Mutational study of a minibinder against a FAS1-like dehydratase domain

The target was a FAS1-like dehydratase domain-containing protein from Chloroflexota.

Target sequence: MAAEELKEFIGRTVETSVFEVEKEPIRRFADAVGDMNPLYWDEEYARKSRHGSIIAPPGFISSLWFTGRSVKWGPRERTTESLGPPELMAALARAGYRRIIDTGIDYEFFQPVKAGDAISSTTVVRDIMERGKDTKVAFLITETTHTNQDGRVVAKARSTTIHQ

Starting minibinder sequence: MRRVRYDLEVEVDPEKGIVVIPLPGGRRVIVMFNRETGRPMVGFVDPDPDISERVRQKYKPTKGKKIKISVVFESEEEED

This is the structural model for those sequences.
Amino acid sequence: MAAEELKEFIGRTVETSVFEVEKEPIRRFADAVGDMNPLYWDEEYARKSRHGSIIAPPGFISSLWFTGRSVKWGPRERTTESLGPPELMAALARAGYRRIIDTGIDYEFFQPVKAGDAISSTTVVRDIMERGKDTKVAFLITETTHTNQDGRVVAKARSTTIHQ
Amino acid sequence: MRRVRYDLEVEVDPEKGIVVIPLPGGRRVIVMFNRETGRPMVGFVDPDPDISERVRQKYKPTKGKKIKISVVFESEEEED
């Protein structure tokens, strides 16, 4: 019963967003992590580089500045337990899974993100697996594909979260 | 393919907002905290912006205010 409801999400796109990459979020991230590379800070230096513009550090897409969690689901009205697409999280809650106990993320990078890019991010549920006999857990596997305005994939993130 | 693995245990303090753990070669593991929940989210920094590589991360809370983090950086060594 609960497993059947969850399985209906497999193959479904559960989240889409577009993030218009600007220099300021890039610089805020670089500052927060102590990276003073002029490719992130100096517009003239970056313009003369092979990139032709300010770029984001590798890993910027893993940051809260990029993920846009508070933007994607509206203002900060969500409860502290709401950590993903509302429909999917509600289905997990109905099946008895209330918290995330483990997170794994596999990033694949294909090209840099540049200031001025419009990055489309699409998340698809790849699998949901229930495991355990005495203490049941659900493995949620999603894949997010990040694509720039030219239709080129810049990165992929495959997430495995364990829900209990 | 070349793989470098780091296993870390990091003290969680949501009031700090972000924790940066330096690694050899200019890499960094970062821990960011959701301001609403205090829940950690783990990221990374690689100093080479031209790298096309794979990074795998696993993390979970431990007892108390610590989390365990495993990060693997994978690259095709001669194409950064």
């Amino acid at each position: 019963m609960a497993a059947e409801e969850l399985k209906e999400f497999i193959g479904r796109t559960v989240e889409t967003s577009v993030f218009e990459v600007e220099k300021e979020p890039i610089r805020r991230f670089a500052d927060a992590v102590g990276d003073m590379n002029p490719l992130y800070w100096d517009e003239e230096y970056a313009r003369k580089s092979r990139h032709g513009s300010i770029i984001a550090p590798p890993g910027f897409i893993s940051s809260l500045w990029f993920t846009g969690r508070s933007v994607k689901w509206g203002p900060r009205e969500r409860t502290t337990e709401s950590l993903g697409p509302p429909e999917l999280m509600a289905a997990l809650a109905r099946a008895g899974y209330r918290r995330i106990i483990d997170t794994g993320i596999d990033y694949e990078f294909f090209q840099p993100v540049k200031a001025g890019d419009a990055i489309s991010s699409t998340t698809v549920v790849r699998d949901i697996m229930e495991r355990g006999k005495d203490t049941k857990v659900a493995f949620l596997i999603t894949e997010t594909t990040h694509t720039n305005q030219d239709g080129r994939v810049v990165a992929k993130a495959r997430s495995t979260t364990i829900h209990q | 393919m070349r793989r470098v693995r780091y296993d870390l245990e990091v003290e969680v303090d949501p009031e700090k907002g972000i924790v940066v753990i330096p690694l050899p070669g200019g890499r960094r593991v970062i821990v960011m905290f959701n301001r609403e929940t205090g829940r950690p989210m783990v990221g990374f920094v690689d100093p080479d912006p031209d790298i096309s590589e794979r990074v795998r991360q696993k993390y979970k809370p431990t007892k108390g205010k610590k989390i365990k983090i495993s990060v693997v950086f994978e690259s095709e060594e001669e194409e950064d």

All structures and outcomes described here are computed predictions, and none has been tested experimentally.

Trial 1 introduced K60F in the binder's fifth strand, where the lysine had rested against target D102. The variant's predicted affinity decreased sharply relative to the starting design, and no reliable binding pose emerged. A flexible, positively charged side chain probably suited this acidic spot better than an aromatic ring.

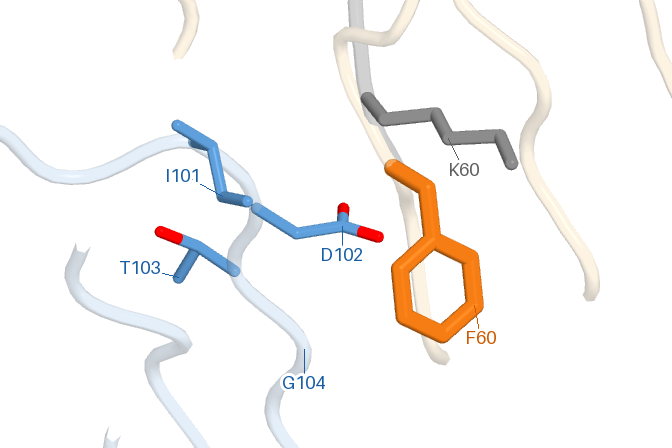
Binder mutation K60F near target I101, D102, T103 and G104, with the old side chain in gray, the new one in orange and target residues in blue. Each close-up shows one of several predicted models, with close polar atoms joined by dashes; the text counts only contacts that most of the models share.

Trial 2 made V55S in the same strand. The valine had formed a backbone hydrogen bond with target Y107 and packed against target F109. Predicted binding was severely impaired, and the complex could not be modelled with confidence. Serine is small, polar and less inclined to form strands, so it may have weakened both packing and backbone pairing.

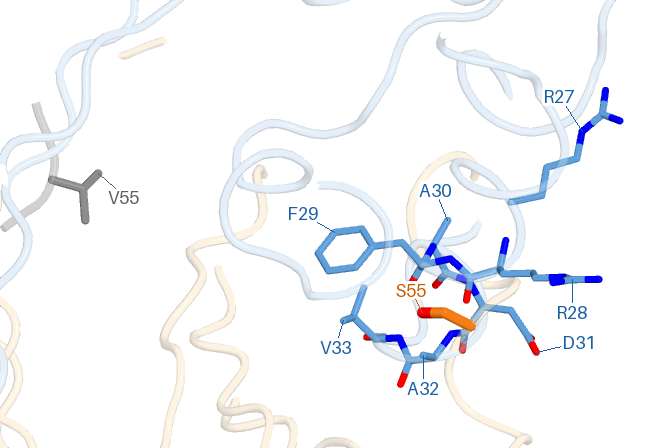
Binder mutation V55S, with the variant superimposed on the earlier design's pose and target residues R27 to V33 drawn.

Trial 3 tested D50E in the loop preceding that strand, where the aspartate had formed a salt bridge with target R50 and a hydrogen bond with target H51. In silico, affinity declined steeply relative to the starting design, leaving no dependable pose. Since the charge was unchanged, the extra methylene may have misplaced the carboxylate.

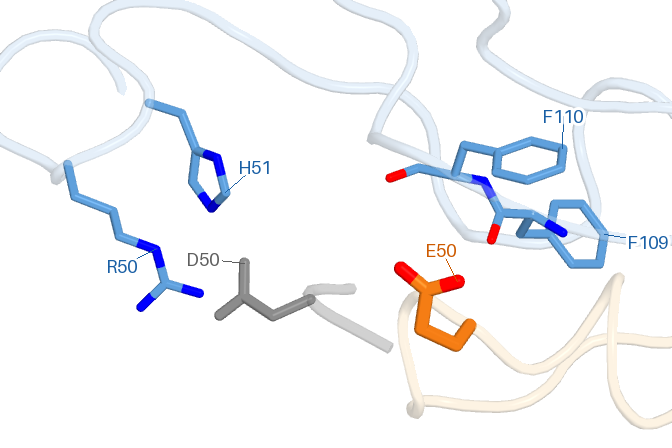
Binder mutation D50E, superimposed on the earlier design's pose, with target R50, H51, F109 and F110.

Trial 4 combined E36F+R54K. Binder E36, in a loop, had touched target R76, while binder R54, in the fifth strand, had formed salt bridges with target D106 and E108. The pair produced a large loss in predicted binding, with no settled pose. Lysine may span two carboxylates less well than arginine, but the mutations' effects could not be separated.

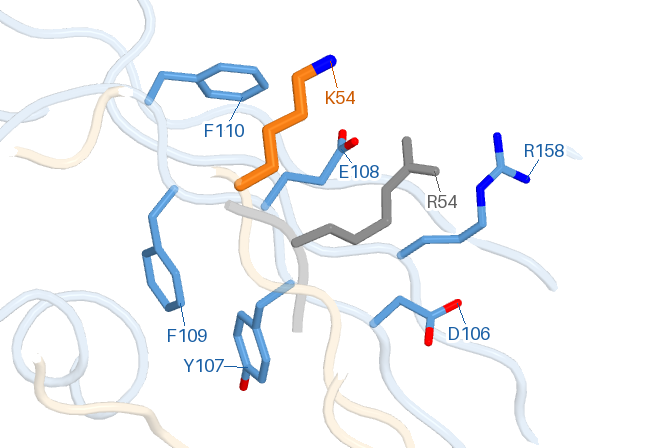
Binder mutation R54K with target D106 to F110 and R158.

Trial 5 paired V45D+E53F. Binder V45, in the fourth strand, had packed against target F29 and V33, and binder E53, in the fifth, had made a backbone hydrogen bond with target F109. Predicted affinity increased relative to the starting design, making this the best design so far. Binder F53 kept the backbone bond and added packing on F109, while binder R28 gained a salt bridge with target D35. The new aspartate still touched V33 but lay near the like charge of D35. Aromatic packing plausibly helped, although neither mutation was tested alone.

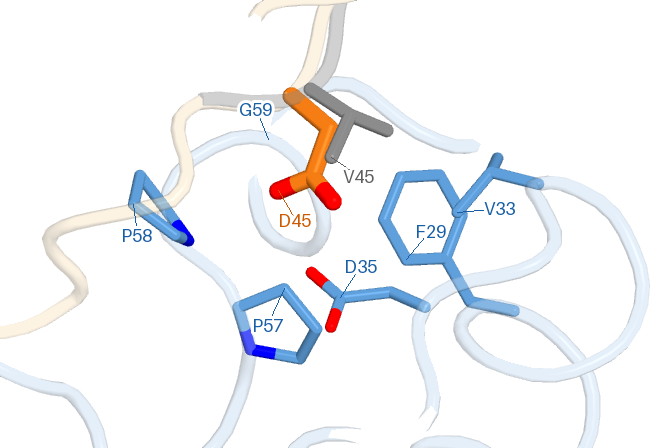
Binder mutation V45D with target F29, V33, D35, P57, P58 and G59.

Trial 6 introduced Q57H in the fifth strand, where the glutamine had packed on target I105 and bonded to it backbone to backbone. Modelled binding was impaired, and the mutation was dropped. Histidine preserved both interactions, but binder R39 lost a salt bridge with target D102 and binder Y59 no longer touched that residue. The rigid ring may have disturbed the fit nearby.

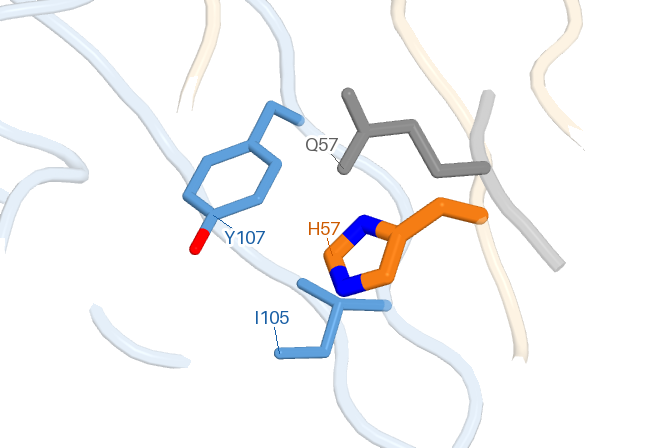
Binder mutation Q57H with target I105 and Y107.

Trial 7 made F44L+K58R. Binder F44, in the fourth strand, had lain against target P58, G59 and Y107, whereas binder K58, in the fifth, had only grazed target T103 and G104. Computed affinity fell far below that of the best design so far, and no credible pose was found. Losing the well-packed ring seemed the likelier cause, though this trial did not isolate it.

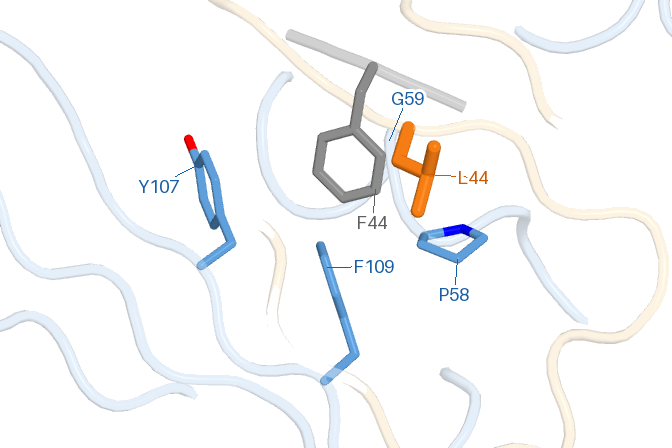
Binder mutation F44L with target P58, G59, Y107 and F109.

Trial 8 tested D45E, lengthening the binder aspartate that had touched target V33 close to target D35. It produced a large loss in predicted binding. The glutamate reached target P57 while remaining near D35, and neighbouring binder F44 came away from target P58 and G59. The longer acid apparently unsettled the local packing without escaping the repulsion.

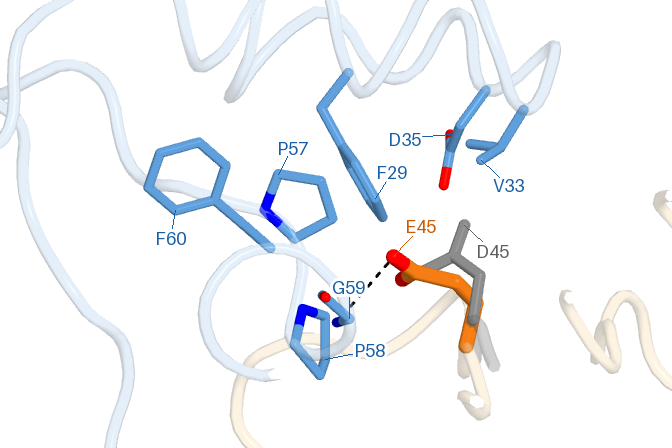
Binder mutation D45E with target F29, V33, D35 and P57 to F60.

Trial 9 placed S52P in the loop before the fifth strand, where the serine had hydrogen-bonded to the backbone of target F109. Predicted affinity increased, and the variant became the best design so far. The proline only brushed F109, but the binder shifted, bringing its I51 against target F110 and Q111 and breaking the salt bridge between its D50 and target R50. Proline may have stiffened the loop in a shape that repaid the lost polar contacts.

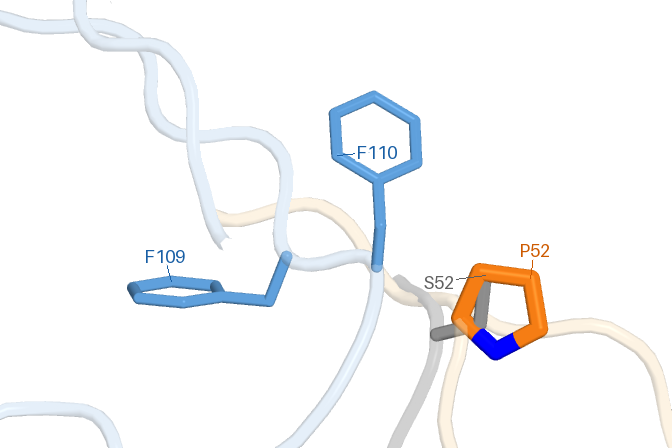
Binder mutation S52P with target F109 and F110.

Trial 10 combined G43A+R54A. Binder G43, in the fourth strand, had made slight contact with target S62, and binder R54 had packed on target D106 and E108, with a salt bridge to the former. Predicted binding was impaired, so neither was retained. The pose moved, with binder A43 touching S62 and binder A54 reaching only E108. Either the missing charge pair or crowding by the new methyl at position 43 could have been responsible.

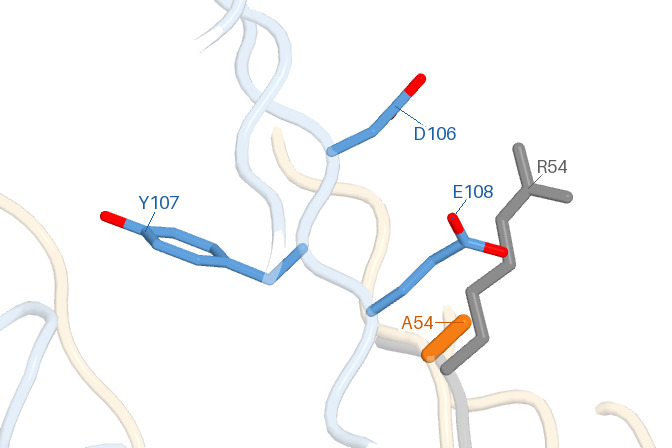
Binder mutation R54A with target D106, Y107 and E108.

Trial 11 made P52V, replacing the loop proline that had lightly touched target F109. In silico, affinity declined relative to the best design so far. Valine packed on target F110, but binder I51 lost its hold on target F110 and Q111. Together with the serine result, this suggested that proline's backbone constraint mattered more than direct side-chain contact.

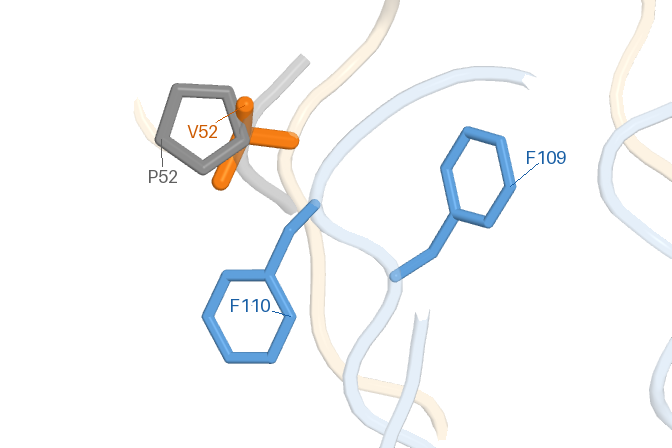
Binder mutation P52V with target F109 and F110.

Trial 12 introduced F53Y. The phenylalanine had packed against target P58 and F109, with a backbone hydrogen bond to the latter. The mutation produced a gain in predicted binding and was carried forward. Tyrosine kept these contacts, while binder D45 gained a hydrogen bond to the backbone of target G59 and binder P49 settled against target I55. The hydroxyl had no evident partner, so any benefit probably came indirectly, through a small adjustment of the fit.

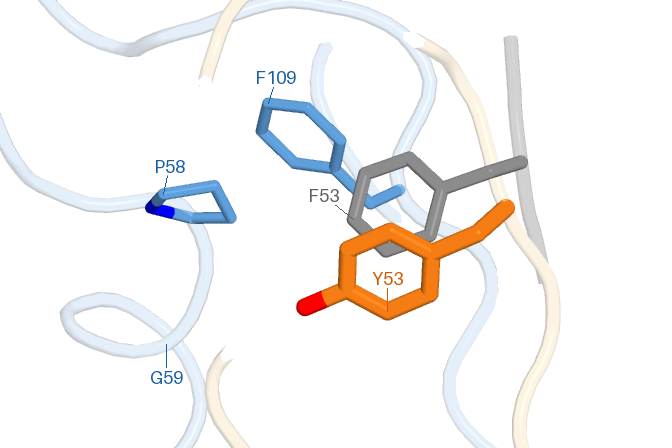
Binder mutation F53Y with target P58, G59 and F109.

Trial 13 tested Q57H+P61L, both in the fifth strand. Binder Q57 had paired with the backbone of target I105, and binder P61 had made no lasting contact. Predicted affinity decreased relative to the best design so far. The histidine added packing on target I105 and Y107, and the leucine stayed clear of the target. Binder R39 again lost its salt bridge with target D102, as with Q57H alone, which made the histidine a plausible cause.

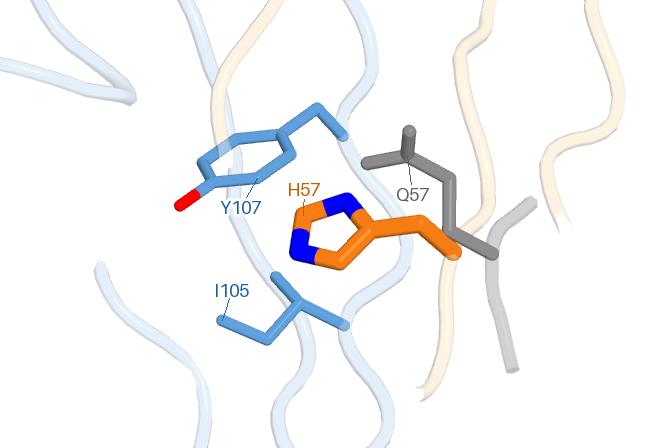
Binder mutation Q57H with target I105 and Y107.

Trial 14 made D46P just after the fourth strand, where the loop aspartate had skimmed target P58. Modelled binding was greatly impaired. The proline packed on P58, but binder D45, V55 and Y59 lost packing on target G59, Y107 and G104, respectively. A rigid backbone here may have distorted the neighbouring strands.

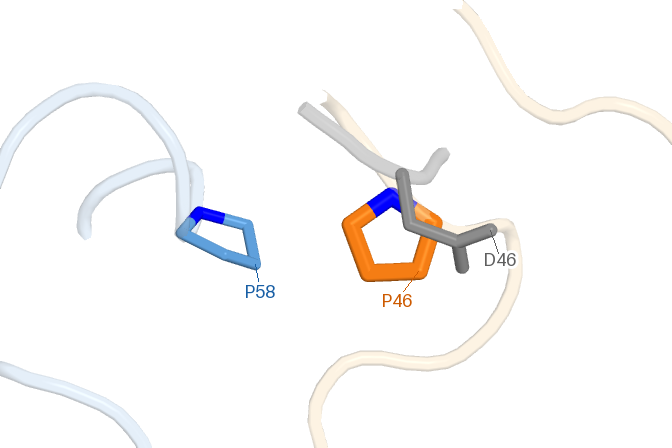
Binder mutation D46P with target P58.

Trial 15 introduced D45Q. The aspartate had touched target F29 and G59 and bonded to the G59 backbone, close to the like charge of target D35. Computed affinity declined relative to the best design so far. Glutamine kept the G59 bond and added one to D35, yet the salt bridges from binder R28 to target D35 and from binder D50 to target R50 disappeared. As with glutamate, the longer side chain may have cost contacts elsewhere.

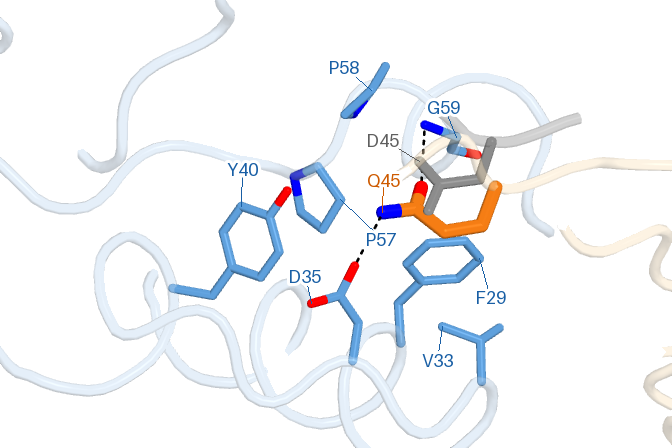
Binder mutation D45Q with target F29, V33, D35, Y40, P57, P58 and G59.

Trial 16 paired R54K+Q57H. The arginine had formed a salt bridge with target D106 and touched target E108, and the glutamine had bonded to the backbone of target I105. The pair produced a large loss in predicted binding. Lysine moved the salt bridge to E108, histidine packed on target I105 and Y107, and binder D45 lost its bond to target G59. The drop exceeded that of Q57H alone in an earlier design, suggesting that the lysine contributed.

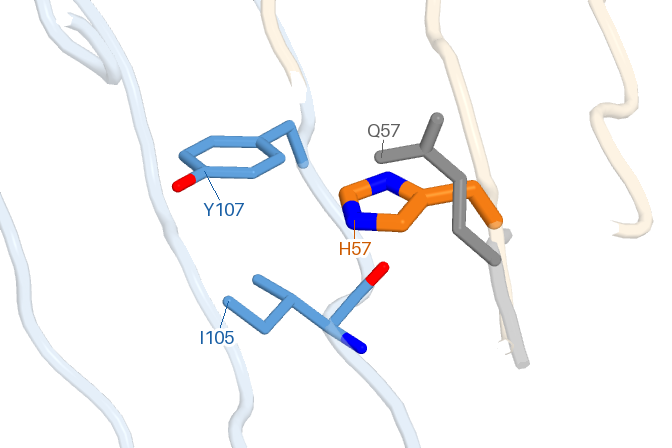
Binder mutation Q57H with target I105 and Y107.

Trial 17 tested F44L by itself, at a stage when the phenylalanine's only steady contact was a backbone hydrogen bond to target S62. Predicted affinity decreased sharply, and the binder could not be placed reliably. That bond did not explain the result, since leucine could also make it. The ring may have supported the binder's own structure or the overall fit.

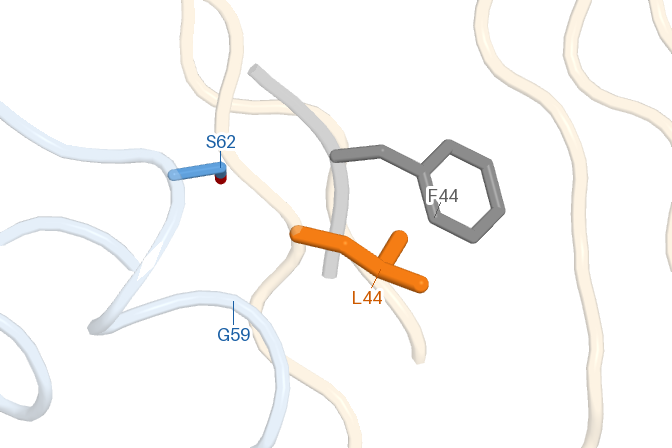
Binder mutation F44L, superimposed on the earlier design's pose, with target G59 and S62.

Trial 18 combined two loop mutations, E36P+D50F. Binder E36 had grazed target R78, and binder D50 had held its salt bridge with target R50 and hydrogen bond with target H51. Predicted binding was severely impaired. The proline packed on R78 and the phenylalanine on target L39, R50, H51, I55 and P112, but binder D45 and P49 parted from target G59 and I55. The added packing probably could not replace the polar contacts, although the proline may also have contributed.

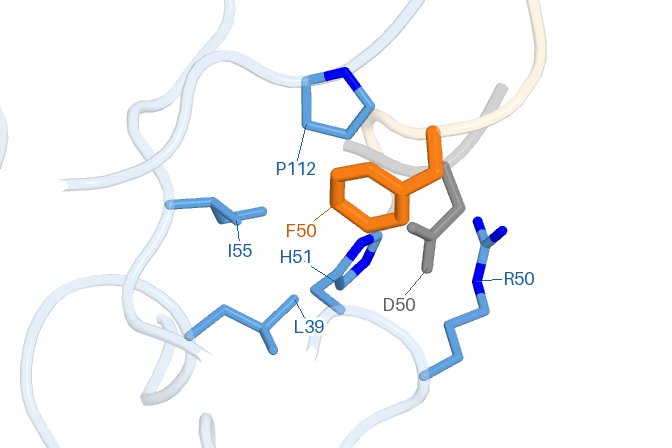
Binder mutation D50F with target L39, R50, H51, I55 and P112.

The best design overall came from trial 12 and differed from the start by V45D+S52P+E53Y. It was predicted to bind far better than the starting design, with a confidently modelled interface.

Final minibinder sequence: MRRVRYDLEVEVDPEKGIVVIPLPGGRRVIVMFNRETGRPMVGFDDPDPDIPYRVRQKYKPTKGKKIKISVVFESEEEED

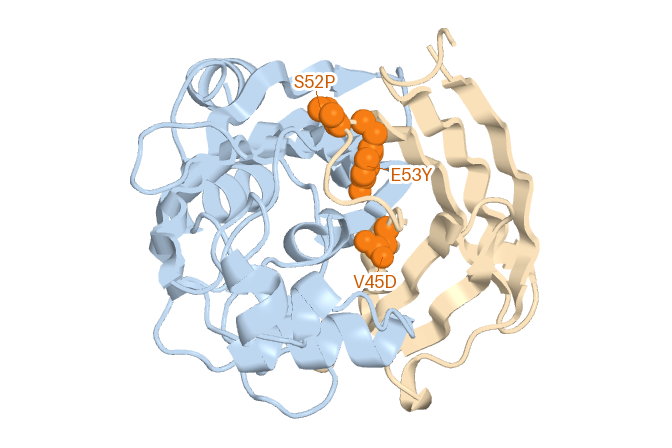
The final complex, with the target in pale blue, the binder in pale orange and side chains that differ from the start as orange spheres.

The predictions favored a binder whose strand paired with the target's, through backbone bonds from binder Y53, V55, Q57 and Y59 to target F109, Y107, I105 and T103. Along this binder strand they favored an aromatic residue at 53, with tyrosine ahead of phenylalanine, valine at 55, glutamine at 57, and positive side chains at 54 and 60, near the target's acidic residues. Elsewhere on the binder they favored proline at 52, phenylalanine at 44, a short acid at 50 facing target R50 and H51, and aspartate over glutamate or glutamine at 45. Binder V20, I30, M32 and M41 covered the hydrophobic surface around target F29, V33 and L64, while binder R28 and R39 paired with target D35 and D102, although these positions were never varied.

The predictions disfavored longer side chains at binder positions 45 and 50, leucine at 44, proline at 46, serine at 55, histidine at 57 and phenylalanine at 60. Replacing binder R54 also fared poorly, though it was only tried alongside other mutations. Extra contacts at a mutated residue often came with losses elsewhere, so the predictions favored side chains that preserved the strand pairing and the fit of the interface as a whole.